# A nanobody against a ParE-like toxin domain

The target is a protein from Patescibacteria containing a ParE-like toxin domain of the type II toxin-antitoxin family. The site spans its N-terminal loop, a helix and a nearby strand. All structures and effects on binding here were computed, not measured.

Target: MSEPENASYQIVTIPVSRQALKKLPLRIRKHLISAMEILKTDPYQTEELQPPWSGFRSLHSKYQNTQYRIVYEVDKTNSRVIIRYAATRENFYRDLRHLHLKPLVKNETSG

Starting nanobody: QVQLQESGGGLVQAGGSLRLSCAGSGRTSSILLVAWFRQAPGKEREFVSSITFPYSVTVYRDSVKGRFTIARDNAANAVYLQMNSLKPEDTAVYYCAARLRGSTYIYWGQGTQVTVSS

Co-folded model of the target and the binder:
Amino acid sequence: MSEPENASYQIVTIPVSRQALKKLPLRIRKHLISAMEILKTDPYQTEELQPPWSGFRSLHSKYQNTQYRIVYEVDKTNSRVIIRYAATRENFYRDLRHLHLKPLVKNETSG
Amino acid sequence: QVQLQESGGGLVQAGGSLRLSCAGSGRTSSILLVAWFRQAPGKEREFVSSITFPYSVTVYRDSVKGRFTIARDNAANAVYLQMNSLKPEDTAVYYCAARLRGSTYIYWGQGTQVTVSS
Repeated sequence: MSEPENASYQIVTIPVSRQALKKLPLRIRKHLISAMEILKTDPYQTEELQPPWSGFRSLHSKYQNTQYRIVYEVDKTNSRVIIRYAATRENFYRDLRHLHLKPLVKNETSG
Repeated sequence: QVQLQESGGGLVQAGGSLRLSCAGSGRTSSILLVAWFRQAPGKEREFVSSITFPYSVTVYRDSVKGRFTIARDNAANAVYLQMNSLKPEDTAVYYCAARLRGSTYIYWGQGTQVTVSS
């Protein structure tokens, strides 16, 4: 038996992502919140998004017949996963372009 | 507070299938999440799949989607990982891990070897 170790990260939302989650039906919102739990343990399991969204990652989750994407950043310095948006797969890139996302996490001067 | 035991590993030809099981004992009613990780020699341990409770919400590493399925095994008070269409790059020691509600600790099993020959 291996000894236990701490989960490393906290999940936080911002106003935009909080609103995006609140707009979802309750069952779907609970599903996505539950899917995010693994990010507390391993937020780097996903690949980074392609330009122009470098620095962002997406977690993929399916509810019934619909695939959802959760966009986040990893703030390693503060041990936080910052949820930036959530949408269906079909709306994902359209919504990302509309949001004009800018990284909140800075590599050299954040803090 | 929780002990985990993996089983079901072995040697299999590419294209074959294996089912791994993660049996829990102790405070298993408090489990929030069970995940499978794997580690090949000389590589970092990597996430494979997870399932949360009570809703059985699943997440998969992109490279295993469509080939692996994580689910509850109601008969055995366990979580299984069904691995189909196995490839040599799936060769690794597979570990199950659990987190309990209200805790940040991760409990690890001992691991089970999966070897996929070409």

Numbering runs sequentially along each chain, with no antibody scheme. Every edit was made to the binder, and each trial was compared with the baseline, the best design so far.

## CDR3 and the N-terminal loop

The first trial put asparagine in place of Thr104 and methionine in place of Tyr107. Thr104 had hydrogen-bonded to the target's Asn6 and Ala7, and Tyr107 had rested on its Pro4. The predicted outcome was a large decline in binding. No reliable pose emerged to explain it, and the starting design remained the baseline.

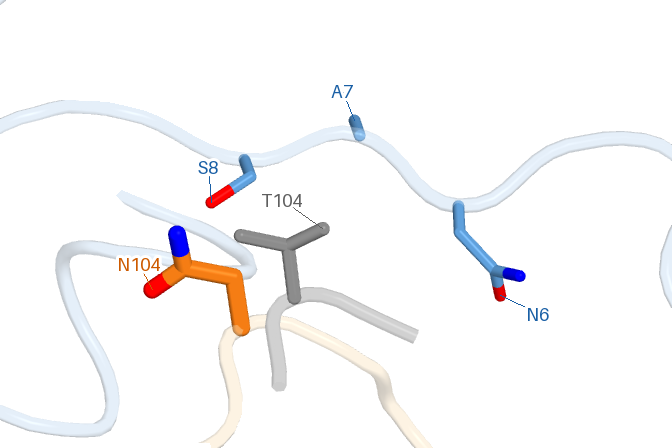
Asparagine in place of Thr104 by the target's Asn6 and Ala7, with the old side chain gray, the new one orange and target residues blue. Only one of the repeated predictions is pictured each time, with dashes for its possible hydrogen bonds; the text counts only contacts that most of the models share.

Next came tryptophan in place of Leu32 and methionine in place of Ala35 in CDR1, with lysine for Thr104 and asparagine for Tyr105. The CDR1 pair had touched the target's Glu37 and, faintly, Ile38, while Tyr105 had covered its Pro4 and Asn6. In the model, the variant bound far worse and was dropped. Its placement was uncertain, and no single edit could be blamed.

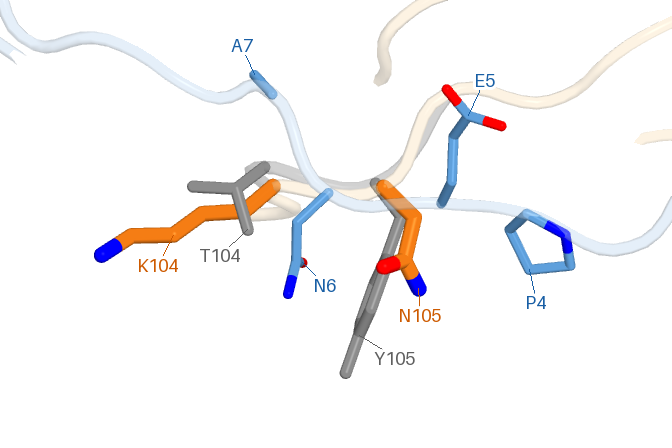
Asparagine in place of Tyr105 and lysine in place of Thr104, overlaid on the earlier pose by target residues Pro4 to Ala7.

The third trial placed threonine at Leu32, histidine at both Tyr55 and Ile106, and tryptophan at Tyr107. Tyr55 had only grazed the target's Lys30, whereas Ile106 had paired backbones with its Glu5 and lain against Asn6, Ala7 and Thr41. Predicted binding came out much weaker than the baseline's, which stood. There was no dependable pose, though polar histidine may have suited the isoleucine's niche poorly.

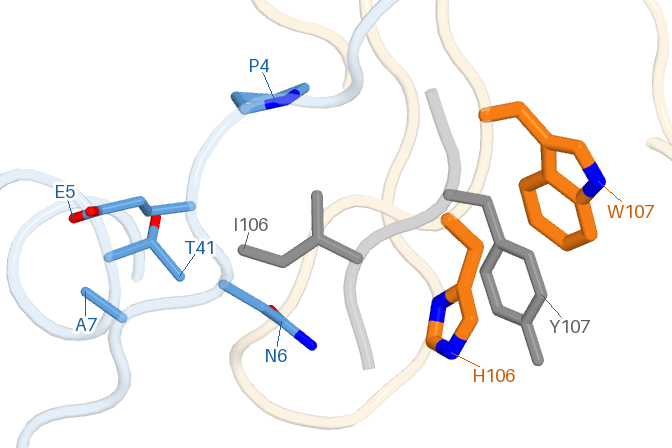
Histidine in place of Ile106 and tryptophan in place of Tyr107, with target residues Pro4 to Ala7 and Thr41.

## Around the target's Glu37

Arg99 in CDR3 formed a salt bridge with the target's Glu37 and hydrogen-bonded to its backbone; Leu33 touched the target's Glu37 and Ile38, and Thr58 brushed its Ser61. A trial put leucine in place of Arg99, proline in place of Leu33, and glycine in place of both Thr58 and Ile106. Scoring suggested much poorer binding, with no trustworthy pose, and the set was discarded. Leucine cannot form a salt bridge, but proline and glycine could also have unsettled the loops.

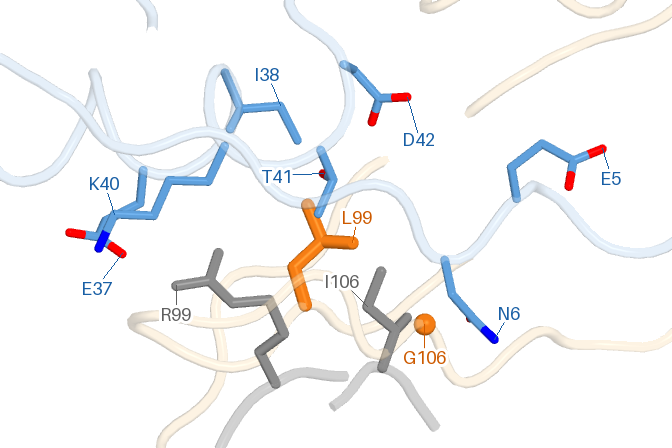
Leucine in place of Arg99 and glycine in place of Ile106, near the target's Glu5, Asn6, Glu37 and Thr41.

## The edges of the interface

The next edits were isoleucine in place of Val34, which had no lasting target contact, and arginine in place of Tyr105, over the target's Pro4 and Asn6. The computed outcome was an improvement, and this became the baseline. Ile34 stayed clear of the target, Arg105 skimmed its Glu5 and Asn6, and Arg99 gained contact with its Ala7. A positive charge may have suited this acidic loop, although no new salt bridge appeared and Ile34 could have contributed.

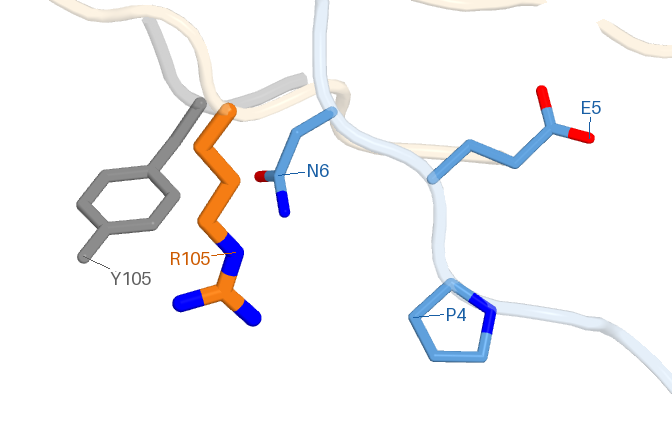
Arginine in place of Tyr105 beside the target's Pro4, Glu5 and Asn6.

In CDR2, glycine in place of Ser50, which sat against the target's Ile38, was paired with valine in place of the peripheral Thr58. The model rated this binder far worse, and it was set aside. Gly50 hardly reached the target's Ile38 and Val58 made no stable contact, although Thr52 regained a hydrogen bond to the target's Ser34. Removing the serine side chain may have left a gap.

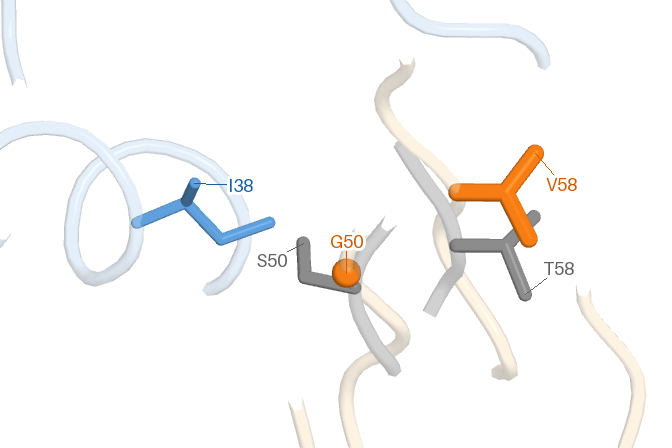
Glycine in place of Ser50 and valine in place of Thr58, with the target's Ile38.

Serine was then tried in place of both Thr104, still backbone-paired with the target's Ala7, and the lightly touching Arg105. Predicted binding fell far below that of the baseline, which was kept. Ser104 only grazed the target's Asn6, and Ser105 lost touch. The missing backbone pairing probably mattered, despite Thr52 again bonding to the target's Ser34.

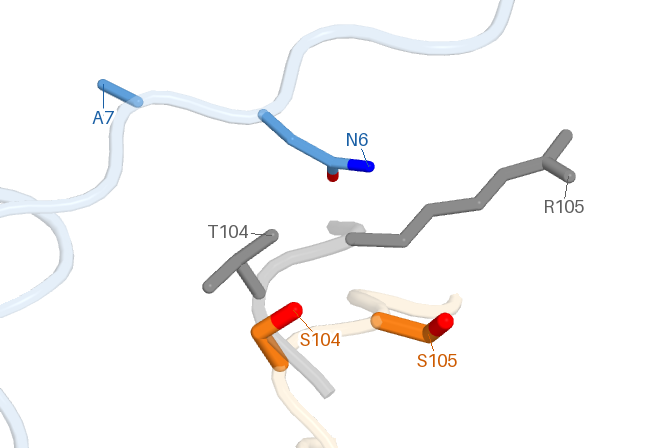
Serine in place of Thr104 and Arg105, near the target's Asn6 and Ala7.

Serine in place of Thr104 returned alongside valine in place of Thr52, which touched the target's Ser34, and glycine and asparagine in place of the non-contacting Tyr55 and Ser56. Scoring suggested better binding, and all four edits entered the baseline. Val52 still met the target's Ser34, and positions 55 and 56 remained out of contact. Ser104 held the pairing with the target's Ala7 and hydrogen-bonded to Asn6. Serine's fit thus seemed to depend on its company, perhaps Arg105, though no edit could be credited alone.

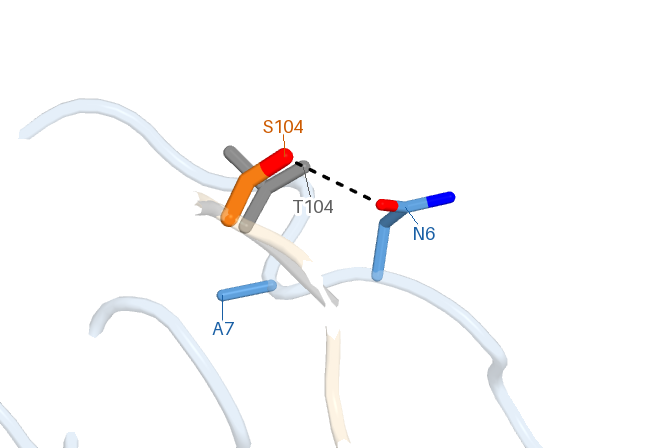
Serine in place of Thr104 against the target's Asn6 and Ala7.

## The face of the helix

Val57 lay across the target's His31, Ser34 and Ala35, and Arg99 now also hydrogen-bonded to its Thr41. The edits were glutamate in place of Val57 and lysine in place of Arg99. The predicted result was a steep decline, without a credible pose, so neither was kept. Glutamate may have been costly to bury, and lysine retains arginine's charge but not its spread of hydrogen-bond donors.

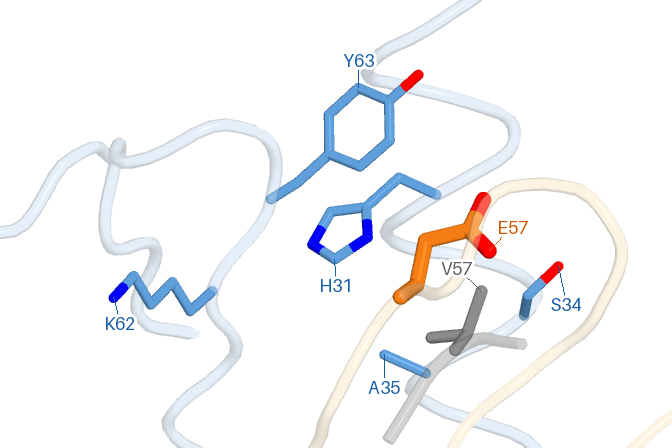
Glutamate in place of Val57 near the target's His31, Ser34 and Ala35.

Another trial put tyrosine in place of the binder's Ala35 and Val57, phenylalanine in place of Val59, and valine in place of Ile106. Val59 had nestled among the target's Ala35, Ile38 and Leu59. In the model, this variant bound much worse and was rejected. Its pose was unresolved, but aromatic rings may have crowded the helix.

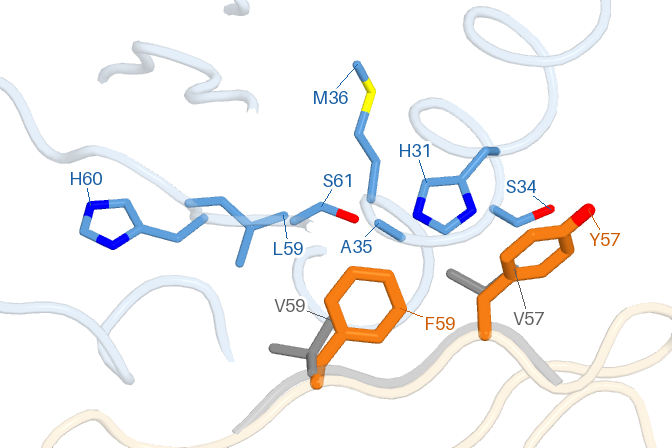
Phenylalanine in place of Val59 and tyrosine in place of Val57, overlaid on the earlier pose near the target's His31, Ala35 and Leu59.

## Across the helix and the loop

Methionine in place of Leu32 and isoleucine in place of Val59, both facing the helix, accompanied tyrosine for Ser104 and leucine for Ile106, both backbone-paired with the target's loop. Computed binding came out far weaker, leaving the baseline unchanged. Met32 and Ile59 preserved their contacts, but Tyr104 shifted to the target's Ser8 and Lys40, and Leu106 to its Thr41. Both pairings vanished, as did Arg105's backbone bond to the target's Asn6, suggesting that the damage lay in CDR3.

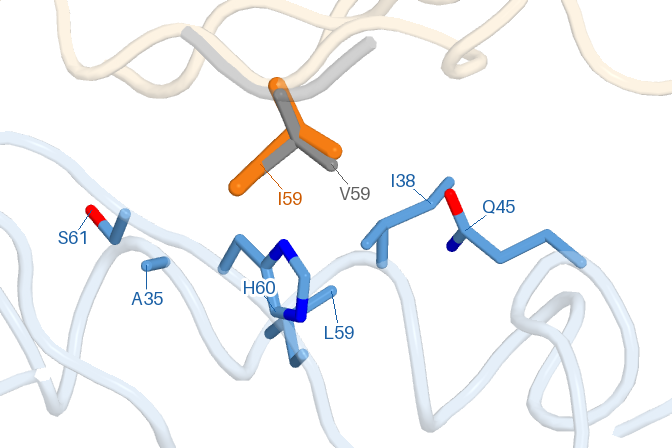
Isoleucine in place of Val59 among the target's Ala35, Ile38 and Leu59.

Tyrosine in place of Val57, on the helix, was next combined with asparagine in place of Ser104, on the loop. Scoring pointed to much poorer binding and gave no firm pose, so the baseline stayed. Either larger side chain might have disturbed a close fit.

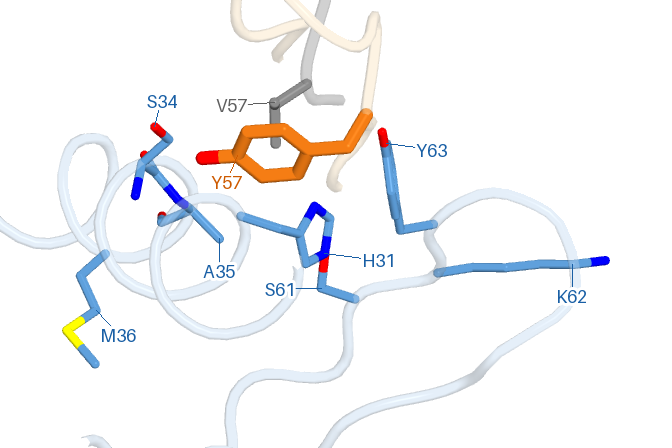
Tyrosine in place of Val57 by the target's His31, Ser34 and Ala35.

Histidine was introduced in place of both Val57 and Ile106, with leucine for the binder's Ala35, near the target's Ile38, and lysine for the salt-bridging Arg99. The predicted outcome was a sharp decline, and the edits were abandoned. With no convincing pose, polar rings at nonpolar positions were only one possible cause.

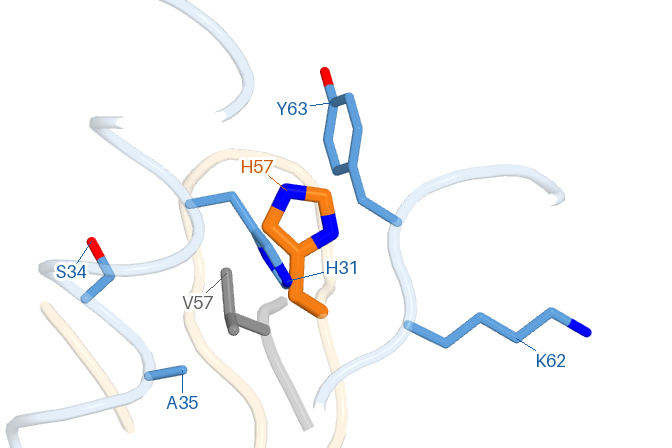
Histidine in place of Val57 by the target's His31, Ser34 and Ala35.

A further trial put valine in place of Leu32 and Ile106, leucine in place of Val52, and proline in place of Val59, reshaping contacts with the target's Glu37, Glu5, Ser34 and Ile38, respectively. The modelled binder was far worse, could not be placed reliably, and was dropped. All the new side chains were nonpolar, so shape or proline's backbone constraint may have mattered.

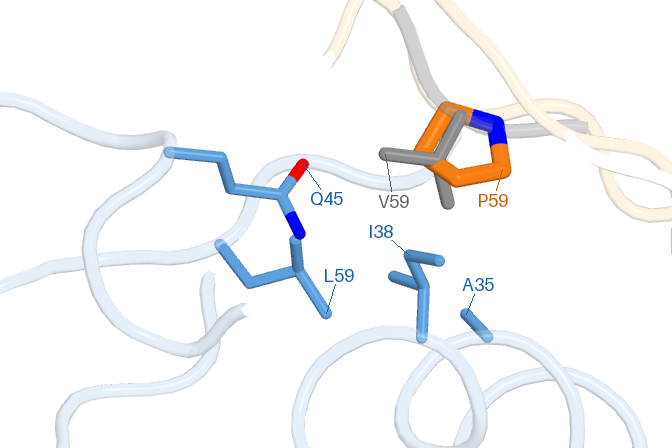
Proline in place of Val59, overlaid on the earlier pose by the target's Ala35, Ile38 and Leu59.

Tryptophan in place of Ser50, against the target's Ile38, came with threonine for Val52, lysine for Arg99 and glycine for Ser104. Predicted binding was much weaker than the baseline's, and nothing was retained. No clear pose formed; tryptophan may not have fitted, and glycine could have loosened CDR3.

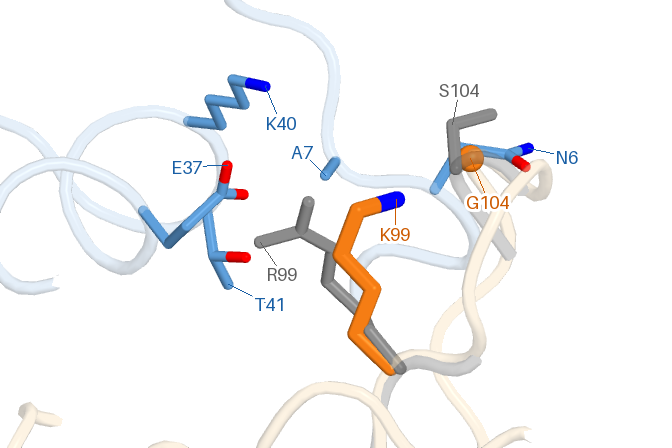
Lysine in place of Arg99 and glycine in place of Ser104, overlaid on the earlier pose near the target's Asn6, Ala7 and Glu37.

Isoleucine in place of Val57, on the helix, was tested with threonine in place of Arg99, the partner of the target's Glu37. Scoring suggested far poorer binding, with no settled pose, and the baseline held. Losing the salt bridge was the likelier cause, though even the modest enlargement at 57 could have contributed.

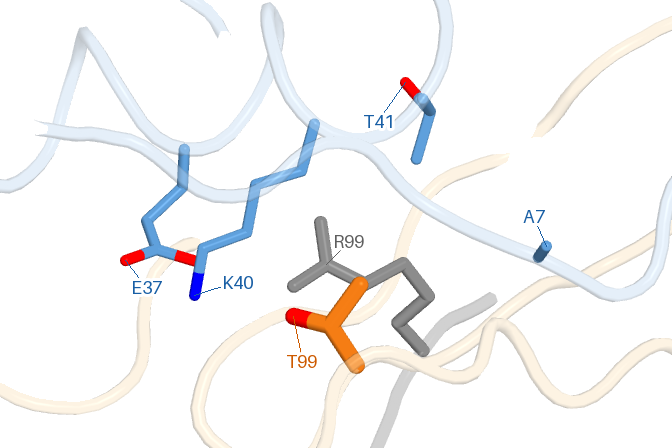
Threonine in place of Arg99 near the target's Ala7, Glu37, Lys40 and Thr41.

## The whole interface

The best design came from the eighth trial and carried Ile34, Val52, Gly55, Asn56, Ser104 and Arg105. It was predicted to bind far better than the start, with moderate confidence in its interface.

Final nanobody: QVQLQESGGGLVQAGGSLRLSCAGSGRTSSILLIAWFRQAPGKEREFVSSIVFPGNVTVYRDSVKGRFTIARDNAANAVYLQMNSLKPEDTAVYYCAARLRGSSRIYWGQGTQVTVSS

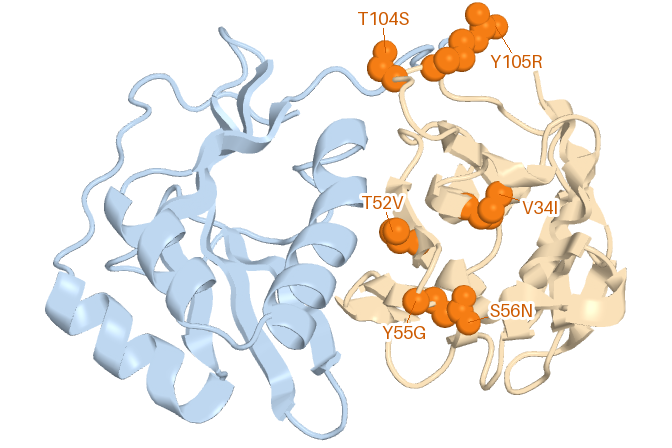
The final complex, with the target pale blue, the binder pale orange and side chains that differ from the start as orange spheres.

The predictions favored compact side chains on the target's helix: Ser50 against Ile38, and valines at 52, 57 and 59 along the face from His31 to Ile38. They favored Leu32 and Leu33 beside the target's Glu37, and Arg99 bridging that glutamate and bonding to Thr41. In CDR3, they favored a small hydroxyl residue at 104, arginine at 105 and isoleucine at 106, with backbone bonds to the target's Glu5, Asn6 and Ala7.

They disfavored variants that replaced Arg99, Val57 or Ile106, put glycine or tryptophan at 50, or enlarged residue 104. Because edits always came in groups, these preferences are inferences rather than isolated effects.